# Nanobody mutants against a Pseudoalteromonas STAS domain-containing protein

Target, a STAS domain-containing protein from Pseudoalteromonas: MEIVDLNFQFDKNNNRIVFNAECRLSSISQQKAVHSLLQYLSREHVSMFTLDMSVIEILDLSAELFIYQIVKLLKKNKDKCLIIRTNDQSYQQRKLIKNILKIDQNIQLEFV

Starting nanobody, numbered sequentially along its chain: EVQLAESGGGLVEPGGSLRLSCAASGRDFSLYNMGWGRQAPGKQRELVATITSNGNTFYVDSVKGRFTISRDNAKNTVYLQMNSLKPEDTAVYYCNAVAILDDDDISHSWGQGTQVTVSS

Nothing here was measured: every structure and every effect on binding is a computed prediction.

## 1. N33L+N54S

Q: The starting design is the reference. Its N33 hydrogen-bonds to the target backbone at Q105 and I107, and its N54 grazes Q105. Which is predicted to bind more tightly, N33L+N54S or the reference?

A: The reference, by far. The mutant has no reliable pose. Leucine's side chain cannot form hydrogen bonds, a plausible cause, though N54S may contribute.

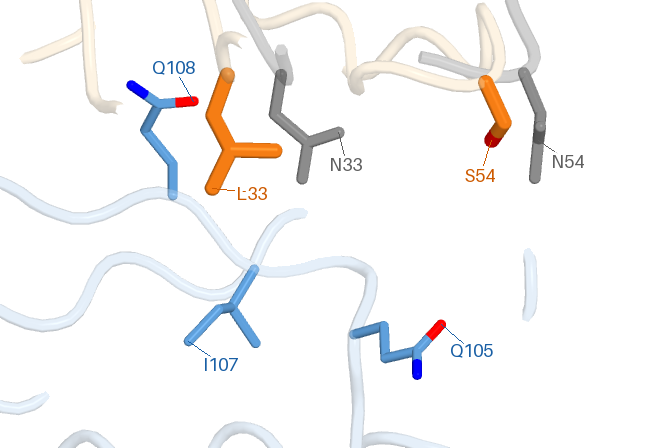
N33L+N54S near target Q105, I107 and Q108, with old side chains gray, new ones orange and target residues blue. Here and below, any dashes link polar atoms that lie close in one sampled model; the discussion ignores those that don't recur across predictions.

## 2. T50D+Y59R

Q: In the binder's CDR2, T50 rests against target Q108, while Y59 brushes target S47 and M48. Does T50D+Y59R favour binding or disfavour it?

A: It strongly disfavours predicted binding, leaving the pose uncertain. Burying aspartate's charge against the target strand could be costly, but neither change is tested alone.

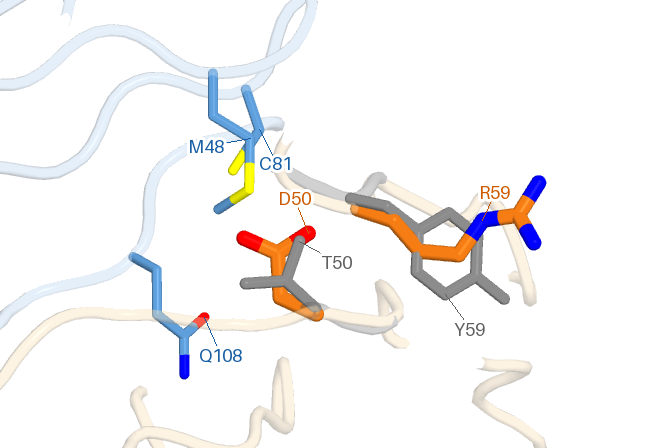
T50D+Y59R laid onto the reference pose, near target M48, C81 and Q108.

## 3. N33S+N96T

Q: Binder N33 hydrogen-bonds to the backbone of target Q105 and I107, and binder N96 to target Q108. Would N33S+N96T disrupt binding?

A: Yes, predicted binding weakens, and no dependable complex emerges. Both replacements remain polar but may be too short to reach asparagine's partners.

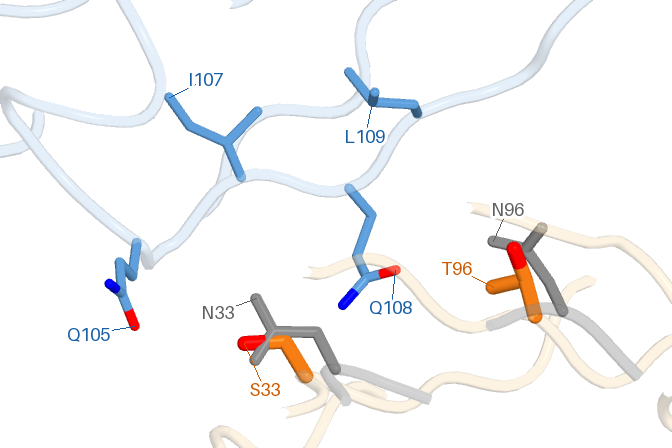
N33S+N96T beside target Q105, I107, Q108 and L109.

## 4. V98L+H108N

Q: In CDR3, V98 contacts target L109, while H108 hydrogen-bonds to target D88 and leans on F111. Is V98L+H108N neutral for binding?

A: No, it is predicted to be very detrimental. The new contacts are uncertain, but leucine may crowd the target strand, and asparagine offers no ring to target F111.

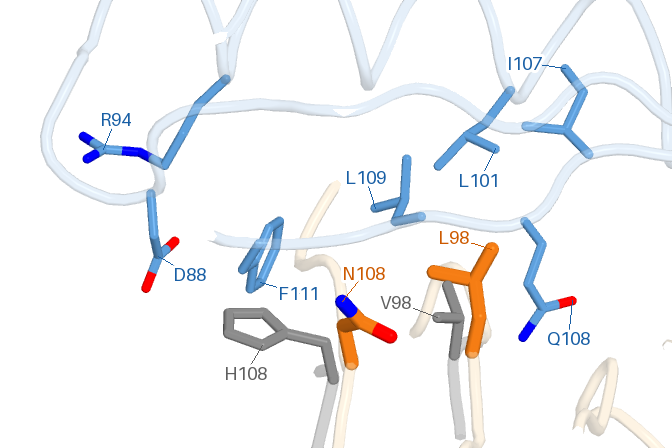
V98L+H108N among target residues including D88, L109 and F111.

## 5. G35R+N54Y

Q: Binder G35, in CDR1, only skims target Q108, as binder N54 does target Q105. Does G35R+N54Y or the reference bind more tightly?

A: The reference, by a wide predicted margin. The mutant cannot be placed reliably. Both changes add bulk, and arginine may not fit where glycine sat.

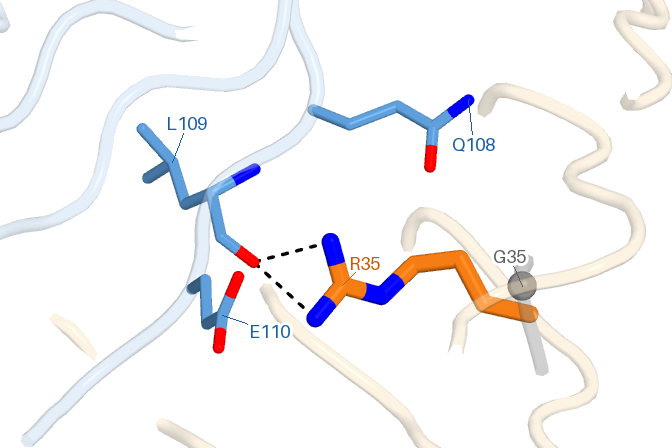
G35R beside target Q108, L109 and E110.

## 6. I100Y+D103E

Q: In CDR3, I100 touches target L101, and the backbone of D103 hydrogen-bonds to target K98. Does I100Y+D103E help binding or hinder it?

A: Neither, the prediction suggests, so the reference stays. Binder Y100 reaches target L101 and L109, while E103 scarcely meets K98. Added packing may offset lost contacts, including binder N33's bond to target I107.

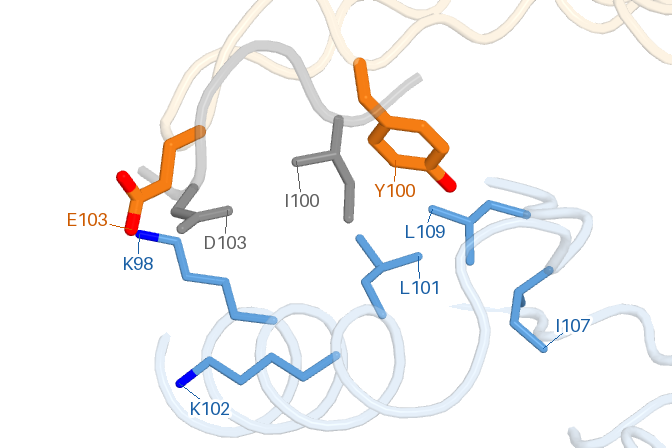
I100Y+D103E with target K98, L101, K102, I107 and L109.

## 7. N54I+I100G

Q: Binder N54 lightly touches target Q105, and binder I100 meets L101 on a target helix. Would N54I+I100G disrupt binding?

A: Yes, binding is expected to suffer, and the pose is unresolved. Glycine probably gives up hydrophobic contact with the helix, although N54I could also matter.

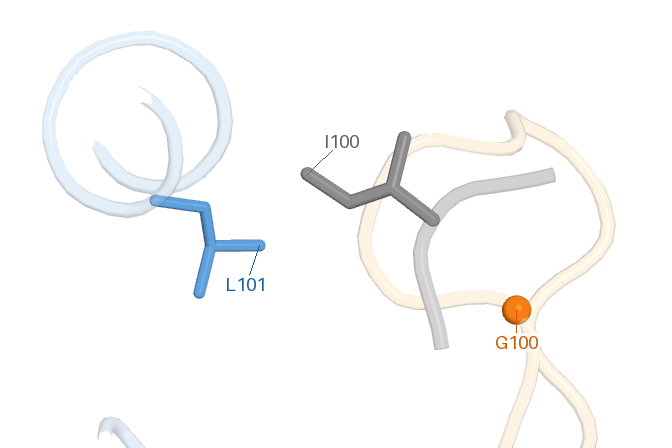
I100G opposite target L101.

## 8. F58Y+V98L

Q: Binder F58, in CDR2, nestles among target M48, D79, K80, C81 and N106. Binder V98 meets target L109. Is F58Y+V98L neutral?

A: No, it is highly detrimental in the prediction, with no trustworthy pose. V98L has now appeared in two large losses, which casts suspicion on it without isolating it.

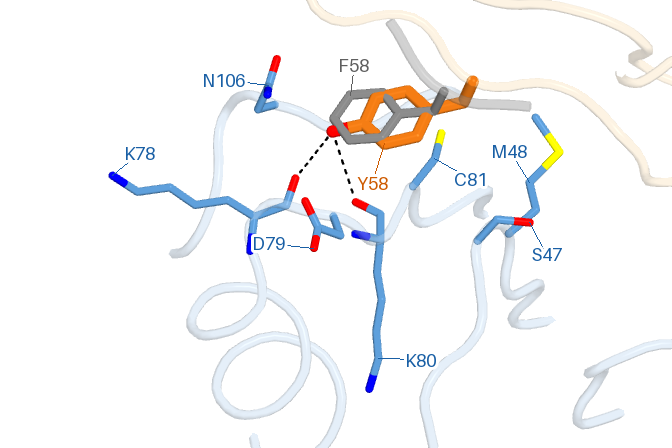
F58Y among target residues including M48, K80 and C81.

## 9. F58Y+V98N

Q: The same tyrosine now comes with asparagine in place of binder V98, which contacts target L109. Which binds more tightly, F58Y+V98N or the reference?

A: The reference is predicted to. The mutant's placement is unclear, but a polar amide may be a poor partner for the target's leucine.

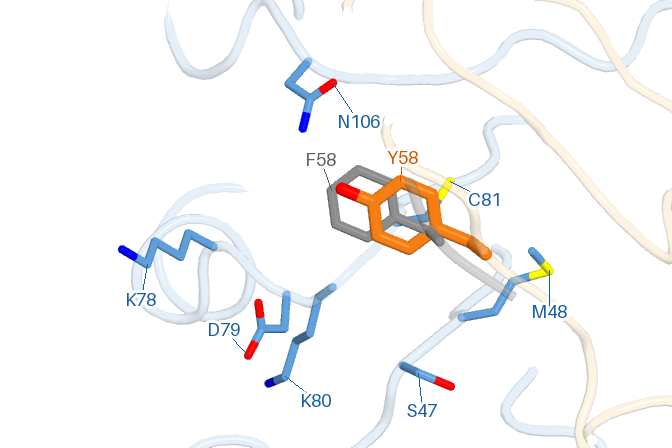
F58Y with nearby target residues including M48, D79 and N106.

## 10. N33D+F58W

Q: Binder N33 bonds to the target backbone at Q105 and I107, and binder F58 covers the patch around target M48 and C81. Does N33D+F58W favour or disfavour binding?

A: It disfavours modelled binding and yields no convincing pose. Aspartate loses asparagine's hydrogen-bond donor, and tryptophan may be oversized, so either could be responsible.

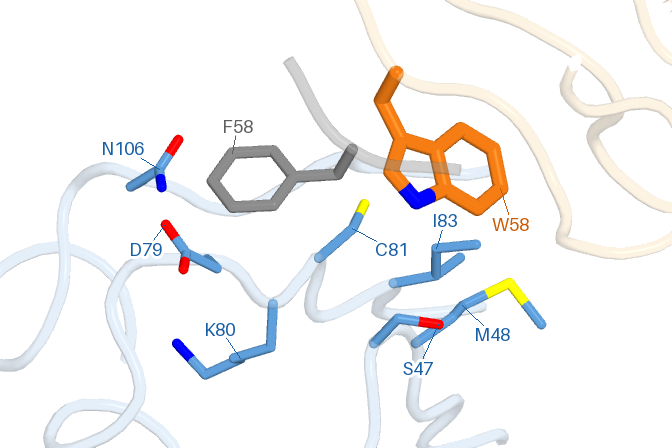
F58W near target residues including M48, C81 and I83.

## 11. I100M+D103Y

Q: Binder I100 lies against target L101, and binder D103 bonds through its backbone to target K98. Would I100M+D103Y disrupt binding?

A: No, predicted binding looks undisturbed, and the reference is kept. Binder M100 still meets target L101, while Y103 finds no lasting partner. Position 100 seems to accept various large hydrophobic side chains.

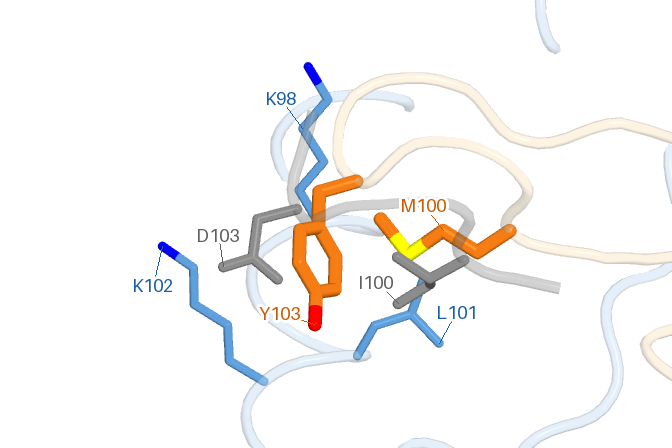
I100M+D103Y beside target K98, L101 and K102.

## 12. Y59R+D105T

Q: Binder Y59 grazes target S47 and M48, and binder D105 forms a salt bridge with target R94. Is Y59R+D105T neutral?

A: Yes, it is computed to be about neutral, and is not carried forward. The salt bridge disappears, binder R59 skims target M48, and framework Q44 and E46 gain contacts with target R85 and E110. The bridge is apparently dispensable or compensated for.

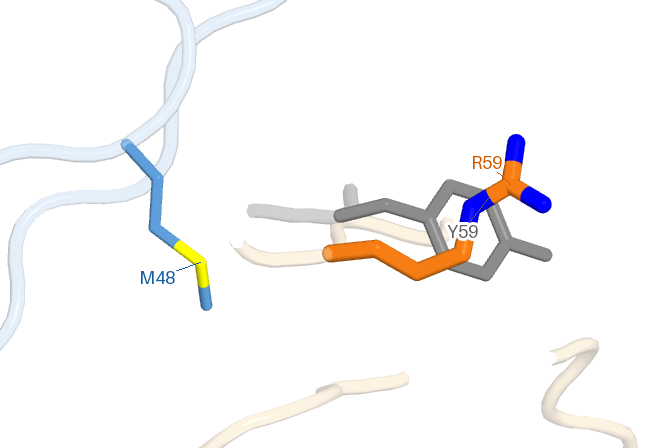
Y59R next to target M48.

## 13. D104Q+I106L

Q: In CDR3, the backbone of D104 bonds to target K98, and I106 contacts target L101 and L109. Which holds the target more tightly, D104Q+I106L or the reference?

A: The reference, according to the prediction. Binder Q104 merely rests against target K98, while binder L106 contacts target I97 and F111 instead. The lost hydrogen bond or the rearranged packing may explain the decline.

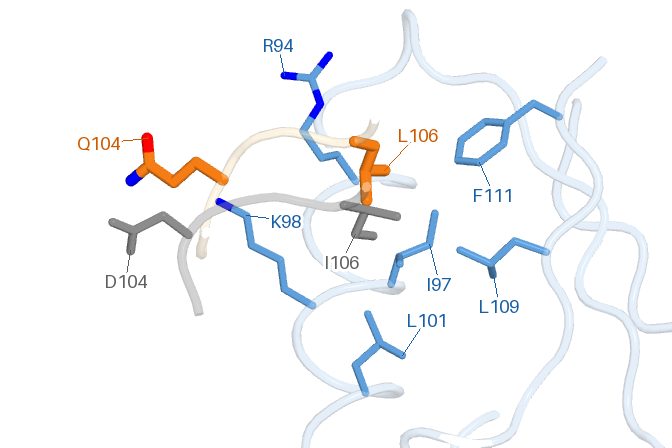
D104Q+I106L with target residues including I97, K98, L101 and F111.

## 14. N56G+F58Y

Q: Binder N56 hardly reaches target N106, while binder F58 contacts target M48, D79, K80, C81 and N106. Does N56G+F58Y favour binding or disfavour it?

A: It favours predicted binding and becomes the reference. Binder G56 has no stable contact, and Y58 lies against target K80 and C81. In CDR3, V98, I100 and D103 gain packing against target F111, L109 and K98 respectively, though binder N33 and N96 lose hydrogen bonds. The contacts do not clearly explain the gain; glycine may let CDR2 settle differently.

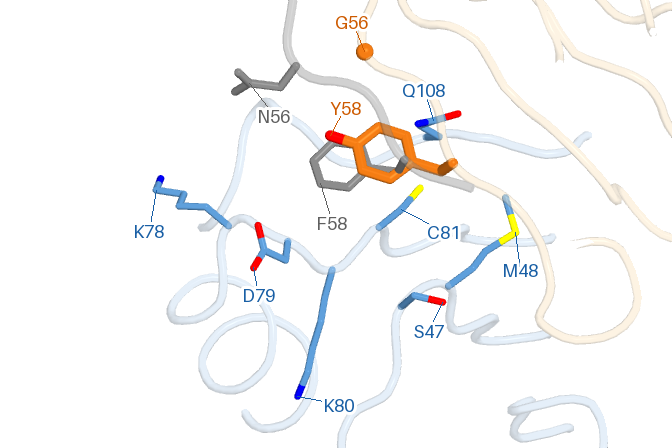
N56G+F58Y near target residues including M48, K80 and C81.

## 15. Y58W+V98P

Q: Binder Y58 now touches target K80 and C81, and binder V98 touches target L109 and F111. Would Y58W+V98P disrupt binding?

A: Yes, modelled binding weakens. The pose shifts, leaving binder W58 on target M48 and binder P98 on target N106. Proline's constrained backbone or tryptophan's bulk may dislodge the earlier packing.

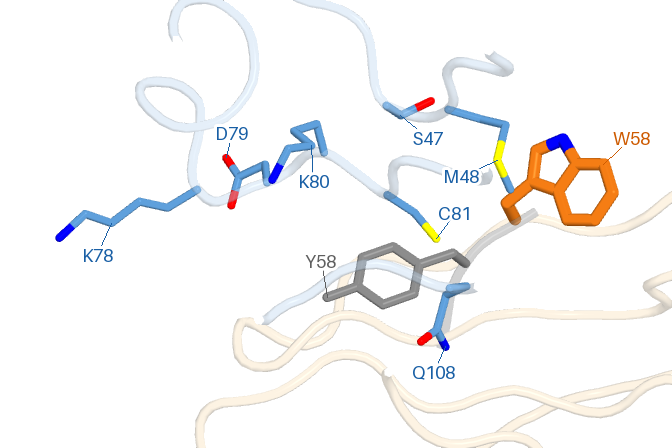
Y58W among target residues including M48, K80 and C81.

## 16. Y59W+N96Y

Q: Binder Y59 makes only glancing contact with target S47 and M48, as binder N96 now does with target L109. Is Y59W+N96Y neutral?

A: No, it is predicted to be beneficial, and it becomes the reference. Binder W59 presses against target S47 and bonds through its own backbone to S47 and M48. Binder Y96 lies along target L109 and E110, hydrogen-bonding to the backbone of L109 and F111. The larger side chains plausibly close gaps, though their separate contributions are unknown.

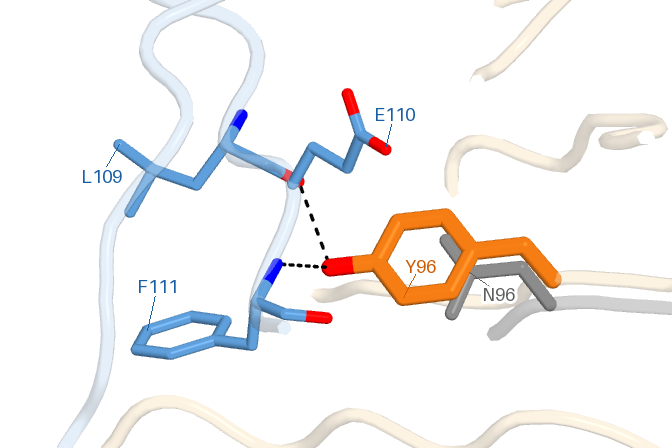
N96Y beside target L109, E110 and F111.

## 17. T52L+H108Y

Q: Binder T52 now just brushes target Q108, while binder H108 bonds to target D88 and leans on F111. Which binds more tightly, T52L+H108Y or the reference?

A: The mutant is predicted to, and takes over as the reference. Binder L52 reaches target C81 and N106, and Y108 keeps both of histidine's contacts. Binder N33 regains its bond to target I107, while binder M34 and T50 gain bonds to target Q108. Leucine's extra packing may seat the loops better, though tyrosine could share the credit.

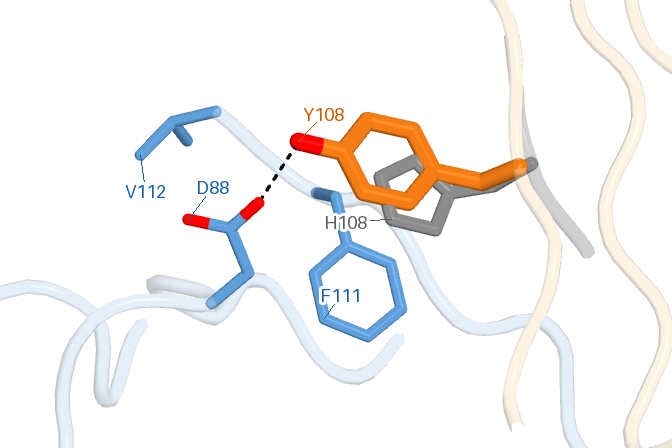
H108Y with target D88, F111 and V112.

## 18. Y58N+Y108F

Q: Binder Y58 now covers target M48, D79, K80 and C81 and hydrogen-bonds to N106. Binder Y108 bonds to target D88 and touches F111. Does Y58N+Y108F help binding or hinder it?

A: It greatly hinders predicted binding, and no credible pose remains. Losing the ring at 58 probably removes broad packing, while phenylalanine at 108 lacks the hydroxyl for target D88.

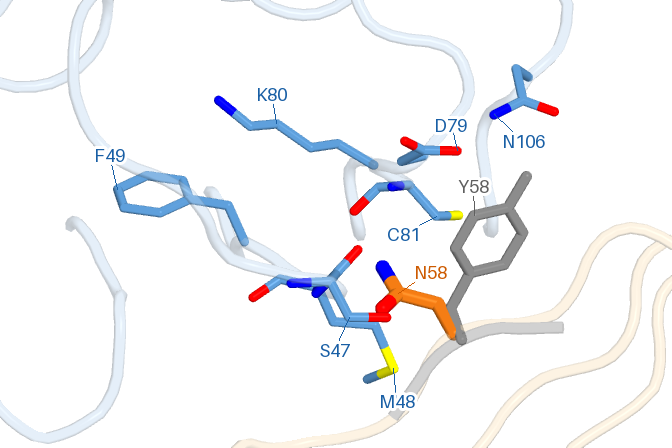
Y58N laid onto the reference pose, near target residues including M48, C81 and N106.

## 19. L52S+N54L

Q: Binder L52 sits against target C81 and N106, and binder N54 grazes that same N106. Would L52S+N54L disrupt binding?

A: Yes, severely, in the prediction. Neither new residue keeps a steady contact, and the bonds from binder N33 to target I107 and from binder M34 and T50 to target Q108 vanish. Serine may be too small to support that arrangement, but every mutant altering N54 has also fared worse.

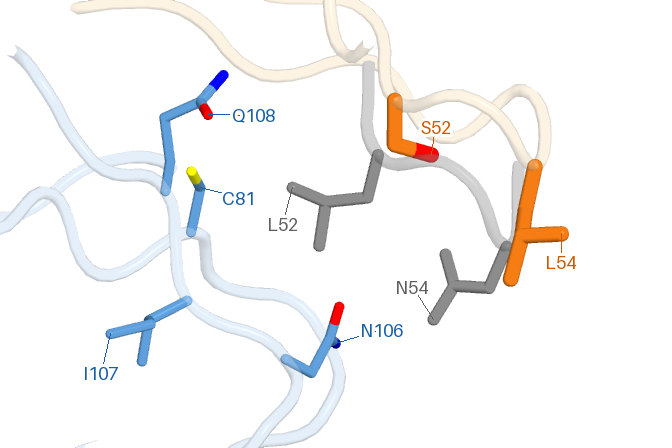
L52S+N54L beside target C81, N106, I107 and Q108.

## What the predictions favour

The best design is mutant 17, which carries T52L+N56G+F58Y+Y59W+N96Y+H108Y and is predicted to bind far better than the start.

Its sequence: EVQLAESGGGLVEPGGSLRLSCAASGRDFSLYNMGWGRQAPGKQRELVATILSNGGTYWVDSVKGRFTISRDNAKNTVYLQMNSLKPEDTAVYYCYAVAILDDDDISYSWGQGTQVTVSS

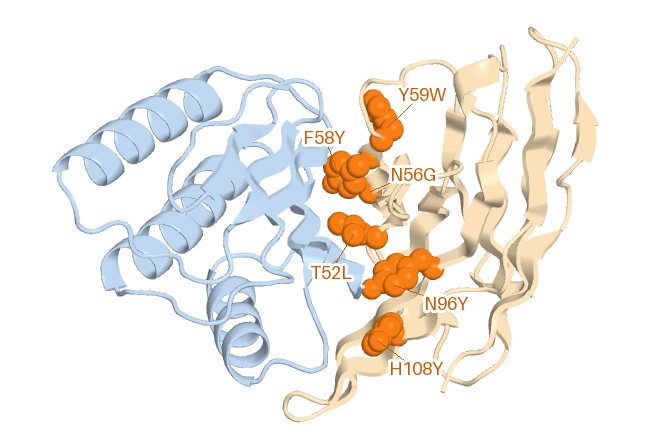
The whole final complex, with the target pale blue, the binder pale orange and side chains that differ from the start as orange spheres.

Because the changes came in pairs, preferences at single positions are inferences. Along the target strand from I107 to F111, the predictions favour hydrogen bonds combined with close packing. On the binder, this means asparagine at 33, threonine at 50, tyrosine at 96 and a compact valine at 98. Binder position 108 suits a ring that can also bond to target D88.

Around target M48, C81 and N106, they favour a CDR2 with leucine at 52, glycine at 56, tyrosine at 58 and tryptophan at 59. Target L101 accepts several sizeable hydrophobic partners at binder position 100, and binder D103 and D105 appear replaceable.

The predictions argue against replacing binder N33, N54 or V98, adding charge at 35 or 50, and putting serine at 52, tryptophan or asparagine at 58, or glycine at 100. They also favour leaving binder D104 and I106 as they are.